Scientist: What surface of the target does this binder cover?

Colleague: It covers a helical stretch near the C-terminus of the Antitoxin SocA-like Panacea domain-containing protein from Bacteroidales. Arginines sit at one end, followed by methionine, aromatic rings and aliphatic side chains.

Scientist: The target sequence is: MIDVIKAASYIFKRYKDERNTEIDEMKLHKLMYFSQRESIIRTGQPMFDEQFEAWKYGPVIVKVRDKYKAKALNELPSQTELAPFLESFDYVFQHYAPKDSWSLSILAHGESSWQHAREGYGDDDRCDVPMALDDIIQDAERIKMRRFYFDEILPQLNKEN

The starting minibinder, 63 residues long, is: MTVDELLELINQVIERIPYEEPKKALKKFQKLVEKNKDTIDIKEAQKIFKELVDLFLEKYYPD

The two are predicted to dock like this:
């Protein structure tokens, strides 16, 4: 696993380096969530050991929020710490970083981990209920099975015979 | 696609499904394809396989 502030700092720096603008806080939390889910998809293990809360616009890590507001996301991981997670980050930066914050919020609202934590709350209600790791694992298994079918099986079924 | 190639794809999906209901349904379909290997309409079998998996994804692995 990687320290959560180091993971956030890496995303913050990589986003600025690749896209020539500072990542907004809302998008940072979404990329953190999709990075966590991606690590579970690819390795069976979470990337970091910190809980998300099910806020109105999507998953939030309060510790990361505090560091972002303090302009203190500057604790980069070493190359050794980063190496096991590079494929997960690469996927997130290829498929999720280009999306706008609104589109990412819509995707996050579709996660059962977020939905389960929001049960009993209205759409506009404040909510700080933790998102259960087991629910994030279920979302990861959902995406893993869908990718297997749509990327590996379905193309073979659609080939000309 | 050959019938043997279809049977292998069916097996790969069966191996990844932890749920008993869809696994049993796919195993039944696989046996039907095996039993009728020489006479089956391969295009129709492919269509049925796709429809079965689409139904199971919708129920157990929604978008």
């Amino acid at each position: 696993m990687i320290d959560v502030i180091k993971a956030a700092s890496y995303i913050f720096k990589r986003y600025k380096d690749e896209r020539n603008t500072e990542i907004d806080e809302m998008k940072l939390h979404k990329l953190m969530y999709f990075s966590q889910r991606e690590s579970i998809i690819r390795t069976g293990q979470p990337m970091f050991d910190e809980q998300f809360e099910a806020w109105k616009y999507g998953p939030v890590i309060v510790k990361v929020r505090d560091k972002y507001k303090a302009k203190a996301l500057n604790e980069l991981p070493s190359q050794t710490e980063l190496a096991p997670f590079l494929e997960s980050f690469d996927y997130v930066f290829q498929h999720y970083a280009p999306k706008d914050s609104w589109s990412l919020s819509i995707l996050a609202h579709g996660e059962s981990s977020w939905q389960h934590a929001r049960e009993g709350y209205g759409d506009d209600d404040r909510c700080d209920v933790p998102m259960a790791l087991d629910d994030i694992i279920q979302d990861a298994e959902r995406i893993k099975m869908r990718r297997f079918y749509f990327d590996e099986i379905l193309p073979q079924l659609n080939k000309e015979n | 696609m050959t019938v043997d190639e279809l049977l292998e794809l069916i097996n790969q999906v069966i191996e990844r499904i932890p749920y008993e209901e869809p696994k049993k349904a796919l195993k039944k379909f696989q046996k039907l394809v095996e039993k009728n290997k020489d006479t089956i309409d391969i295009k129709e079998a492919q269509k049925i396989f796709k429809e079965l998996v689409d139904l199971f994804l919708e129920k157990y692995y929604p978008d």

How do they meet?

Colleague: All structures and binding outcomes here are computed predictions, not measurements. The binder's first and third helices lie against the target from Phe148 to Leu157, while its tail reaches target Arg142, Met145 and Arg146. Residues we number above 100 are the target's; the rest are the binder's. Each mutant is compared with the parent, the best design so far.

Scientist: What does Leu6→Trp + Arg16→Tyr + Asp63→Gln do?

Colleague: Predicted binding is greatly reduced. In the parent, Leu6 grazes target Leu157, Arg16 rests on Phe148 and Asp63 forms a salt bridge with Arg146. The mutant cannot be placed reliably, so no single substitution can be blamed.

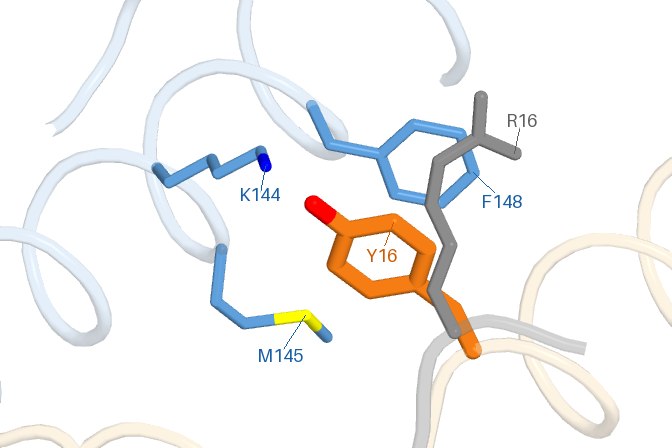
Arg16→Tyr near target Met145 and Phe148, with the old side chain gray, the new orange and target residues blue. These views use one predicted model apiece and draw its polar contacts as dashes; the text follows the consensus of the predictions, so the two can differ.

Scientist: And Phe49→Ile + Tyr61→Val + Asp63→Ser?

Colleague: The modelled interaction gets much weaker, with no dependable arrangement. The parent's Phe49 covers target Ile153 and Leu157, and Tyr61 lies against Arg142 and Met145. Losing both rings may loosen both ends of the interface.

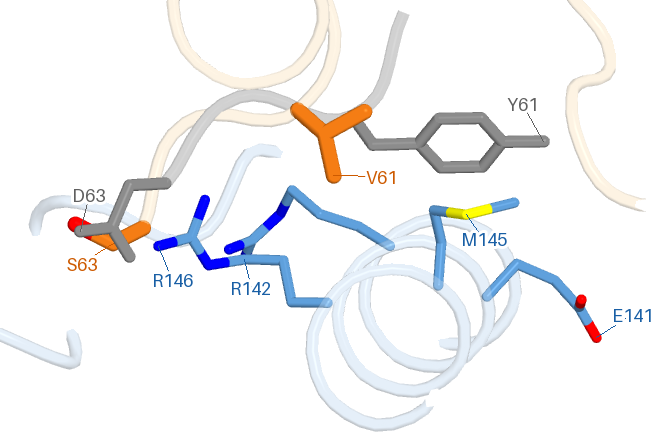
Tyr61→Val + Asp63→Ser beside target Arg142, Met145 and Arg146.

Scientist: What about Leu55→Met?

Colleague: Predicted binding is essentially unchanged, so the parent stays. Neither side chain at this third-helix position keeps contact with the target.

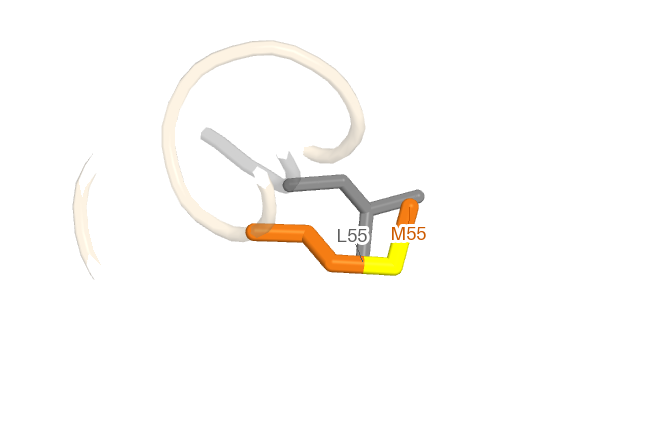
Leu55→Met, with no target residue close enough to draw.

Scientist: How does Leu9→Ser + Arg16→Thr + Pro62→Asp fare?

Colleague: It is predicted to bind far more weakly, and its placement is uncertain. Originally, Leu9 meets target Gln156 and Leu157, Arg16 meets Phe148, and Pro62 meets Arg142. Short polar replacements probably offer too little packing surface.

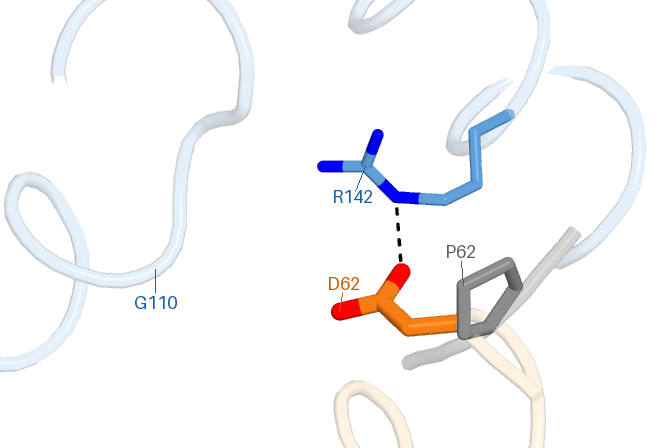
Pro62→Asp near target Gly110 and Arg142.

Scientist: And Leu57→Phe alone?

Colleague: Predicted binding is sharply reduced. From the third helix, Leu57 nestles against target Tyr149 and Phe150. The mutant finds no convincing fit, suggesting that a rigid ring is too bulky here.

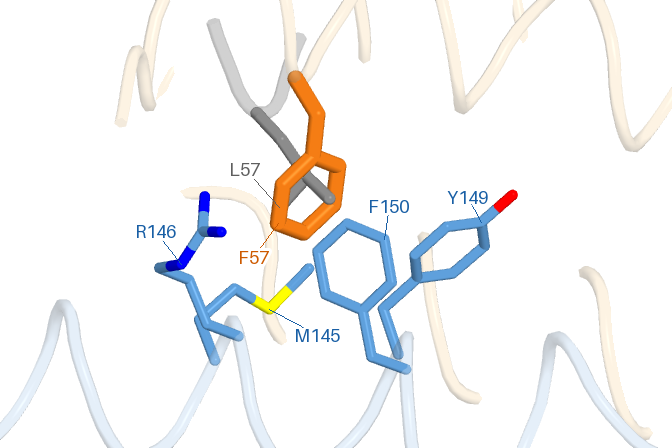
Leu57→Phe beside target Tyr149 and Phe150.

Scientist: What happens with Lys50→Gln + Asp63→Ala?

Colleague: The modelled interaction gets stronger, and this becomes the parent. Gln50 keeps lysine's contact with target Leu154 but leaves Leu157, against which binder Gln46 now packs. Ala63 gives up the Arg146 salt bridge, which therefore seems dispensable at this position.

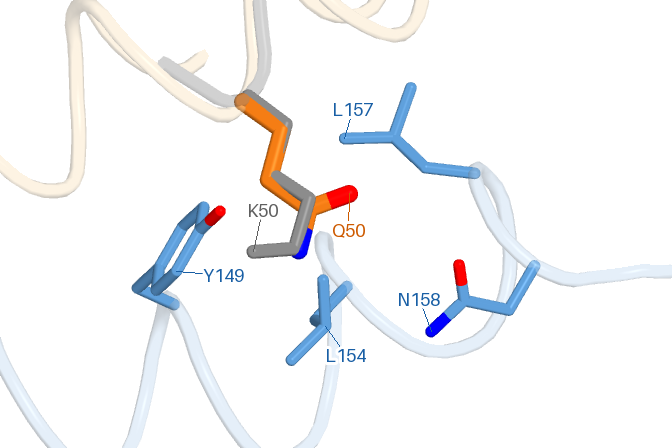
Lys50→Gln near target Leu154 and Leu157.

Scientist: What about Arg16→Met + Val53→Pro + Leu57→Asn?

Colleague: Predicted binding is greatly reduced, leaving no trustworthy pose. The parent's Arg16 touches target Phe148, while Val53 and Leu57 meet Tyr149. Proline may distort the third helix, and asparagine puts a polar group into a greasy patch.

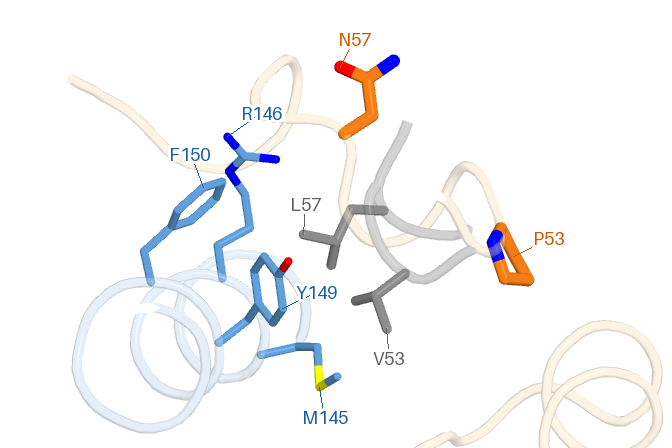
Val53→Pro + Leu57→Asn laid onto the parent's pose, near target Tyr149 and Phe150.

Scientist: And Phe49→Tyr + Asp54→Phe + Ala63→Glu?

Colleague: This mutant is predicted to bind more weakly. Tyr49 still covers target Ile153 and Leu157, and position 63 still only brushes the arginines. Phe54 loses aspartate's hydrogen bond to Tyr149 without finding another lasting contact.

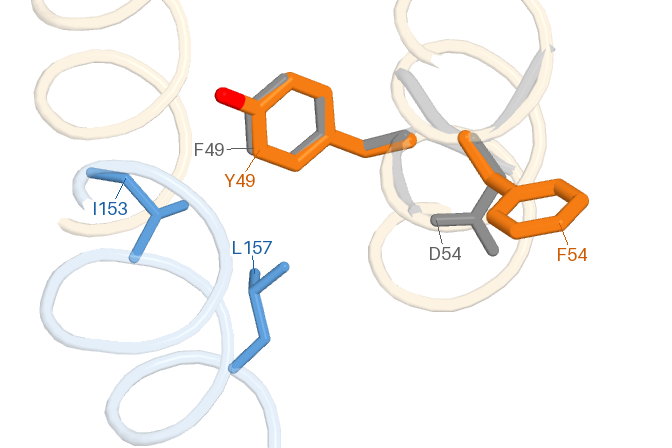
Phe49→Tyr + Asp54→Phe with target Ile153 and Leu157, the parent laid onto the mutant's pose.

Scientist: What does Phe49→Tyr do by itself?

Colleague: The modelled interaction gets weaker. Both rings meet target Ile153 and Leu157, so the contacts don't explain it. Perhaps the added hydroxyl is costly in nonpolar surroundings.

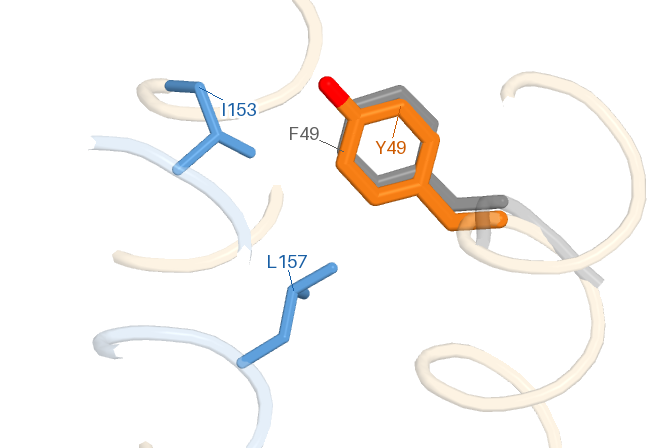
Phe49→Tyr beside target Ile153 and Leu157.

Scientist: How about Gln12→Val + Tyr61→Gln?

Colleague: It is predicted to bind much more weakly and has no reliable placement. Gln12 only skims target Phe148 and Ile153, so losing Tyr61's ring against Arg142 and Met145 is the likelier cause.

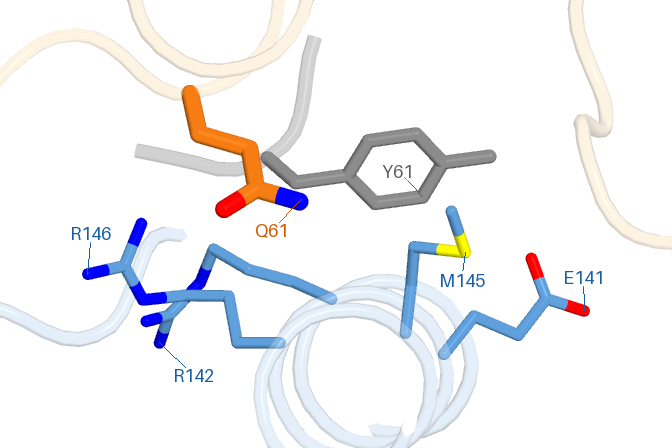
Tyr61→Gln laid onto the parent's pose, near target Arg142 and Met145.

Scientist: And Ile17→Phe + Phe29→Tyr + Asp54→Phe?

Colleague: Predicted binding is improved, and all three carry forward. Loop residue Phe17 reaches target Met145, which isoleucine did not, while position 29 in the second helix stays out of contact. Phe54 trades the Tyr149 hydrogen bond for packing against Phe150. Binder Gln50 gains a backbone hydrogen bond with Tyr149, and Leu57 adds contacts with Met145 and Arg146. Broader nonpolar coverage may explain the gain.

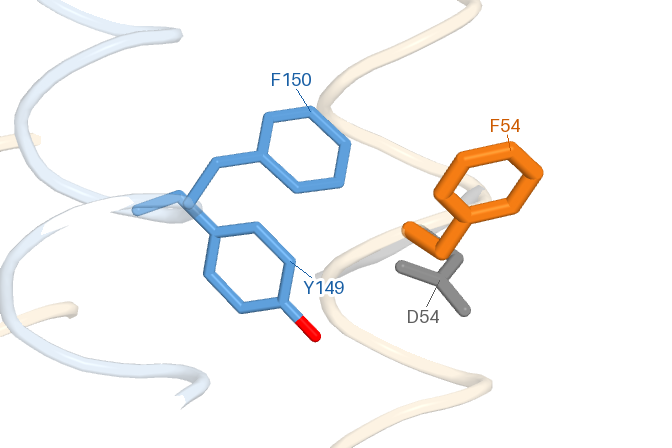
Asp54→Phe beside target Tyr149 and Phe150.

Scientist: What about Phe54→Glu?

Colleague: This mutant is predicted to bind more tightly and becomes the parent. Glu54 leaves target Phe150 to lie against Tyr149 and hydrogen-bond to it, although Gln50's backbone bond disappears. Glutamate's length plausibly lets it offer both carbon surface and a polar partner to the tyrosine.

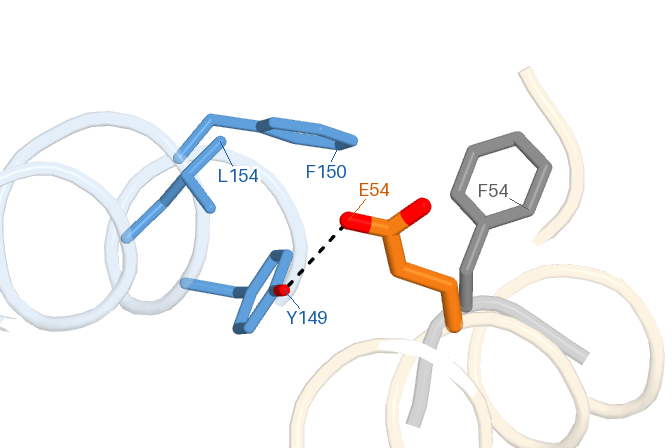
Phe54→Glu near target Tyr149, Phe150 and Leu154.

Scientist: How does Phe17→Asp + Ile42→Lys + Gln46→Phe compare?

Colleague: Predicted binding is reduced. Phe46 meets target Glu160 instead of hydrogen-bonding to Leu157's backbone. Asp17 keeps Met145 and bonds to Tyr149, while position 42 remains off the interface. Despite some new contacts, binder Gln50 loses Leu154 and Glu54 loses Tyr149, suggesting that the third helix shifts.

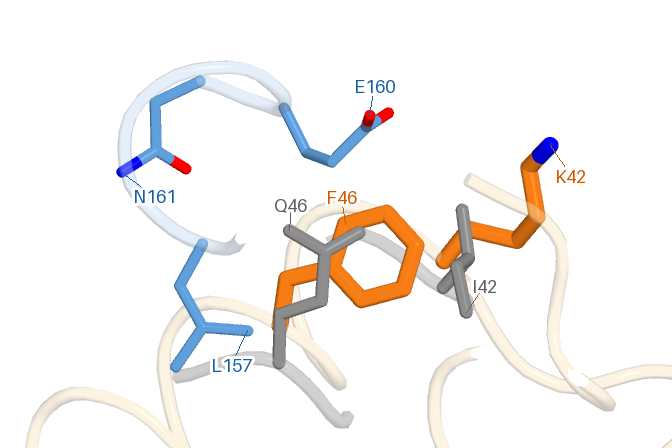
Ile42→Lys + Gln46→Phe with target Leu157, Glu160 and Asn161.

Scientist: And Leu9→Ala + Arg16→Glu + Phe17→Tyr?

Colleague: The modelled interaction gets far weaker. Ala9 loses leucine's packing against target Gln156 and Leu157, Glu16 keeps Phe148 but drops Met145, and Tyr17 retains Met145. New contacts from binder Met1 and Gln12 apparently cannot compensate.

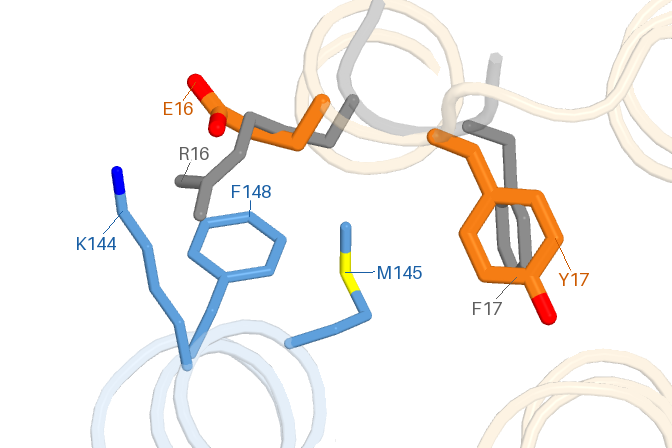
Arg16→Glu + Phe17→Tyr near target Met145 and Phe148.

Scientist: What comes of Pro18→Gly + Gln30→Ile + Glu58→Asp?

Colleague: Predicted binding is improved, giving a new parent. Asp58 preserves glutamate's salt bridge to target Arg146, and positions 18 and 30 make no lasting target contact. Binder Phe49 gains packing against Ile153, while Leu9 and Leu57 lose some of theirs. These contacts leave the improvement unexplained.

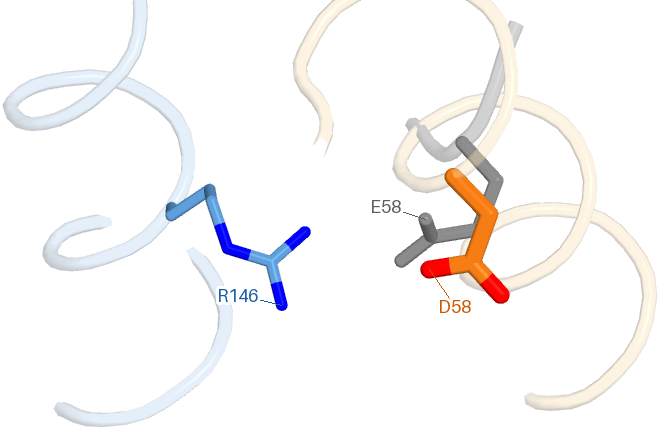
Glu58→Asp beside target Arg146.

Scientist: What about Met1→Leu + Val13→Tyr + Ala63→Trp?

Colleague: It is predicted to bind far more weakly. Leu1 loosens methionine's hold on target Leu157 and loses the backbone bond with Asn161. Tyr13 spreads beyond Ile153 onto Met145, Phe148 and Tyr149, while Trp63 reaches Ile143, Arg146 and Phe150. The large rings touch more, but may disturb the fit.

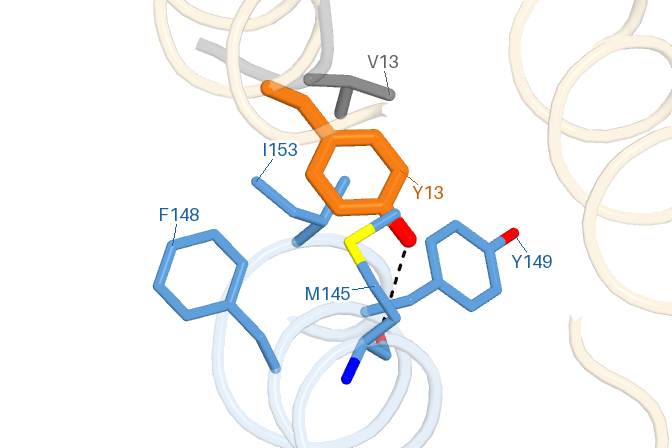
Val13→Tyr among target Met145, Phe148, Tyr149 and Ile153.

Scientist: And Leu32→Met + Ile42→Leu + Leu55→Met?

Colleague: The modelled interaction stays about the same, and the parent is kept. These conservative substitutions in the second and third helices lie off the interface, though contacts with target Ile153 and Leu157 shift elsewhere.

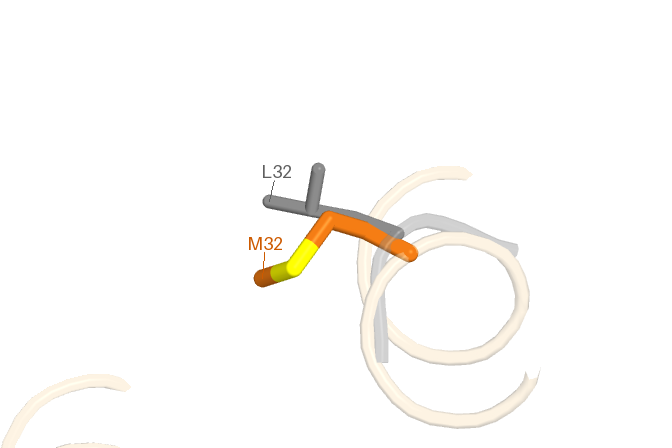
Leu32→Met, with no target residue near enough to show.

Scientist: What does Tyr19→Arg + Tyr61→Ala do?

Colleague: Predicted binding is reduced. Arg19 loses a glancing loop contact with target Gln138. Ala61 keeps the backbone hydrogen bond with Arg146 but loses the ring's packing against Arg142 and Met145, and Asp58's salt bridge disappears. That fits the idea that Tyr61 steadies this end.

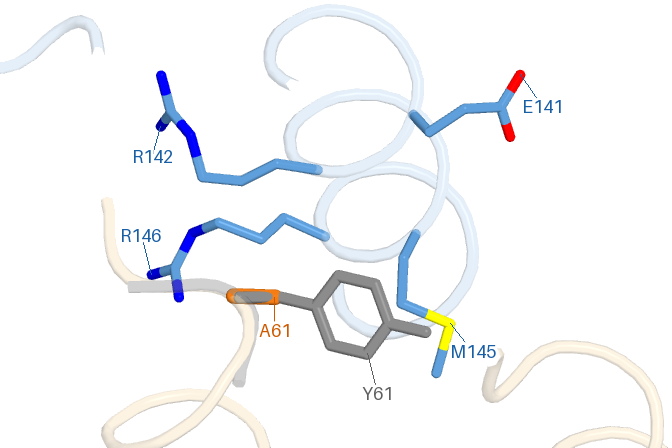
Tyr61→Ala near target Arg142, Met145 and Arg146.

Scientist: Which design comes out best overall?

Colleague: The one carrying Ile17→Phe + Pro18→Gly + Phe29→Tyr + Gln30→Ile + Lys50→Gln + Asp54→Glu + Glu58→Asp + Asp63→Ala, which is predicted to bind much more tightly than the start.

Its sequence is: MTVDELLELINQVIERFGYEEPKKALKKYIKLVEKNKDTIDIKEAQKIFQELVELFLDKYYPA

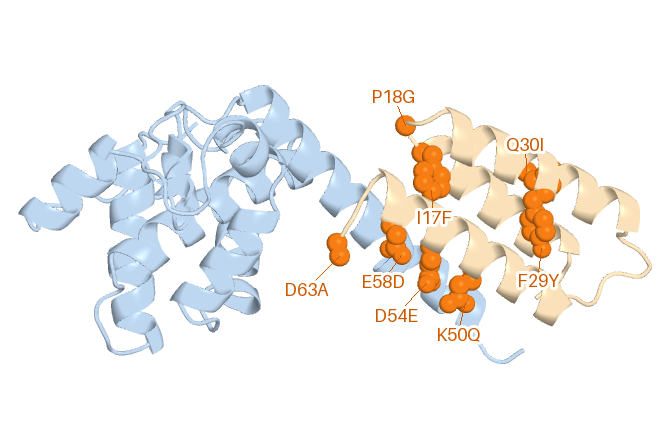
The final complex, with the target pale blue, the binder pale orange and changed side chains as orange spheres.

Scientist: So what does this target want from a binder?

Colleague: The predictions favor a closely fitted nonpolar face: binder Leu9, Val13, Phe49, Val53 and Leu57 along the target from Met145 to Leu157, with Arg16 and Phe17 covering Met145 and Phe148 between them. Single substitutions support leucine over phenylalanine at 57, phenylalanine over tyrosine at 49, and glutamate over phenylalanine at 54, facing target Tyr149.

Around that face, they favor Gln46 bonding to target Leu157's backbone, Gln50 against Leu154, an acid at 58 for Arg146, and Tyr61's ring against Arg142 and Met145, though this evidence comes from combined substitutions. With the same caution, they argue against shrinking Leu9 or Tyr61, putting proline in the third helix, or adding large rings at 13, 46 and 63 merely to touch more surface.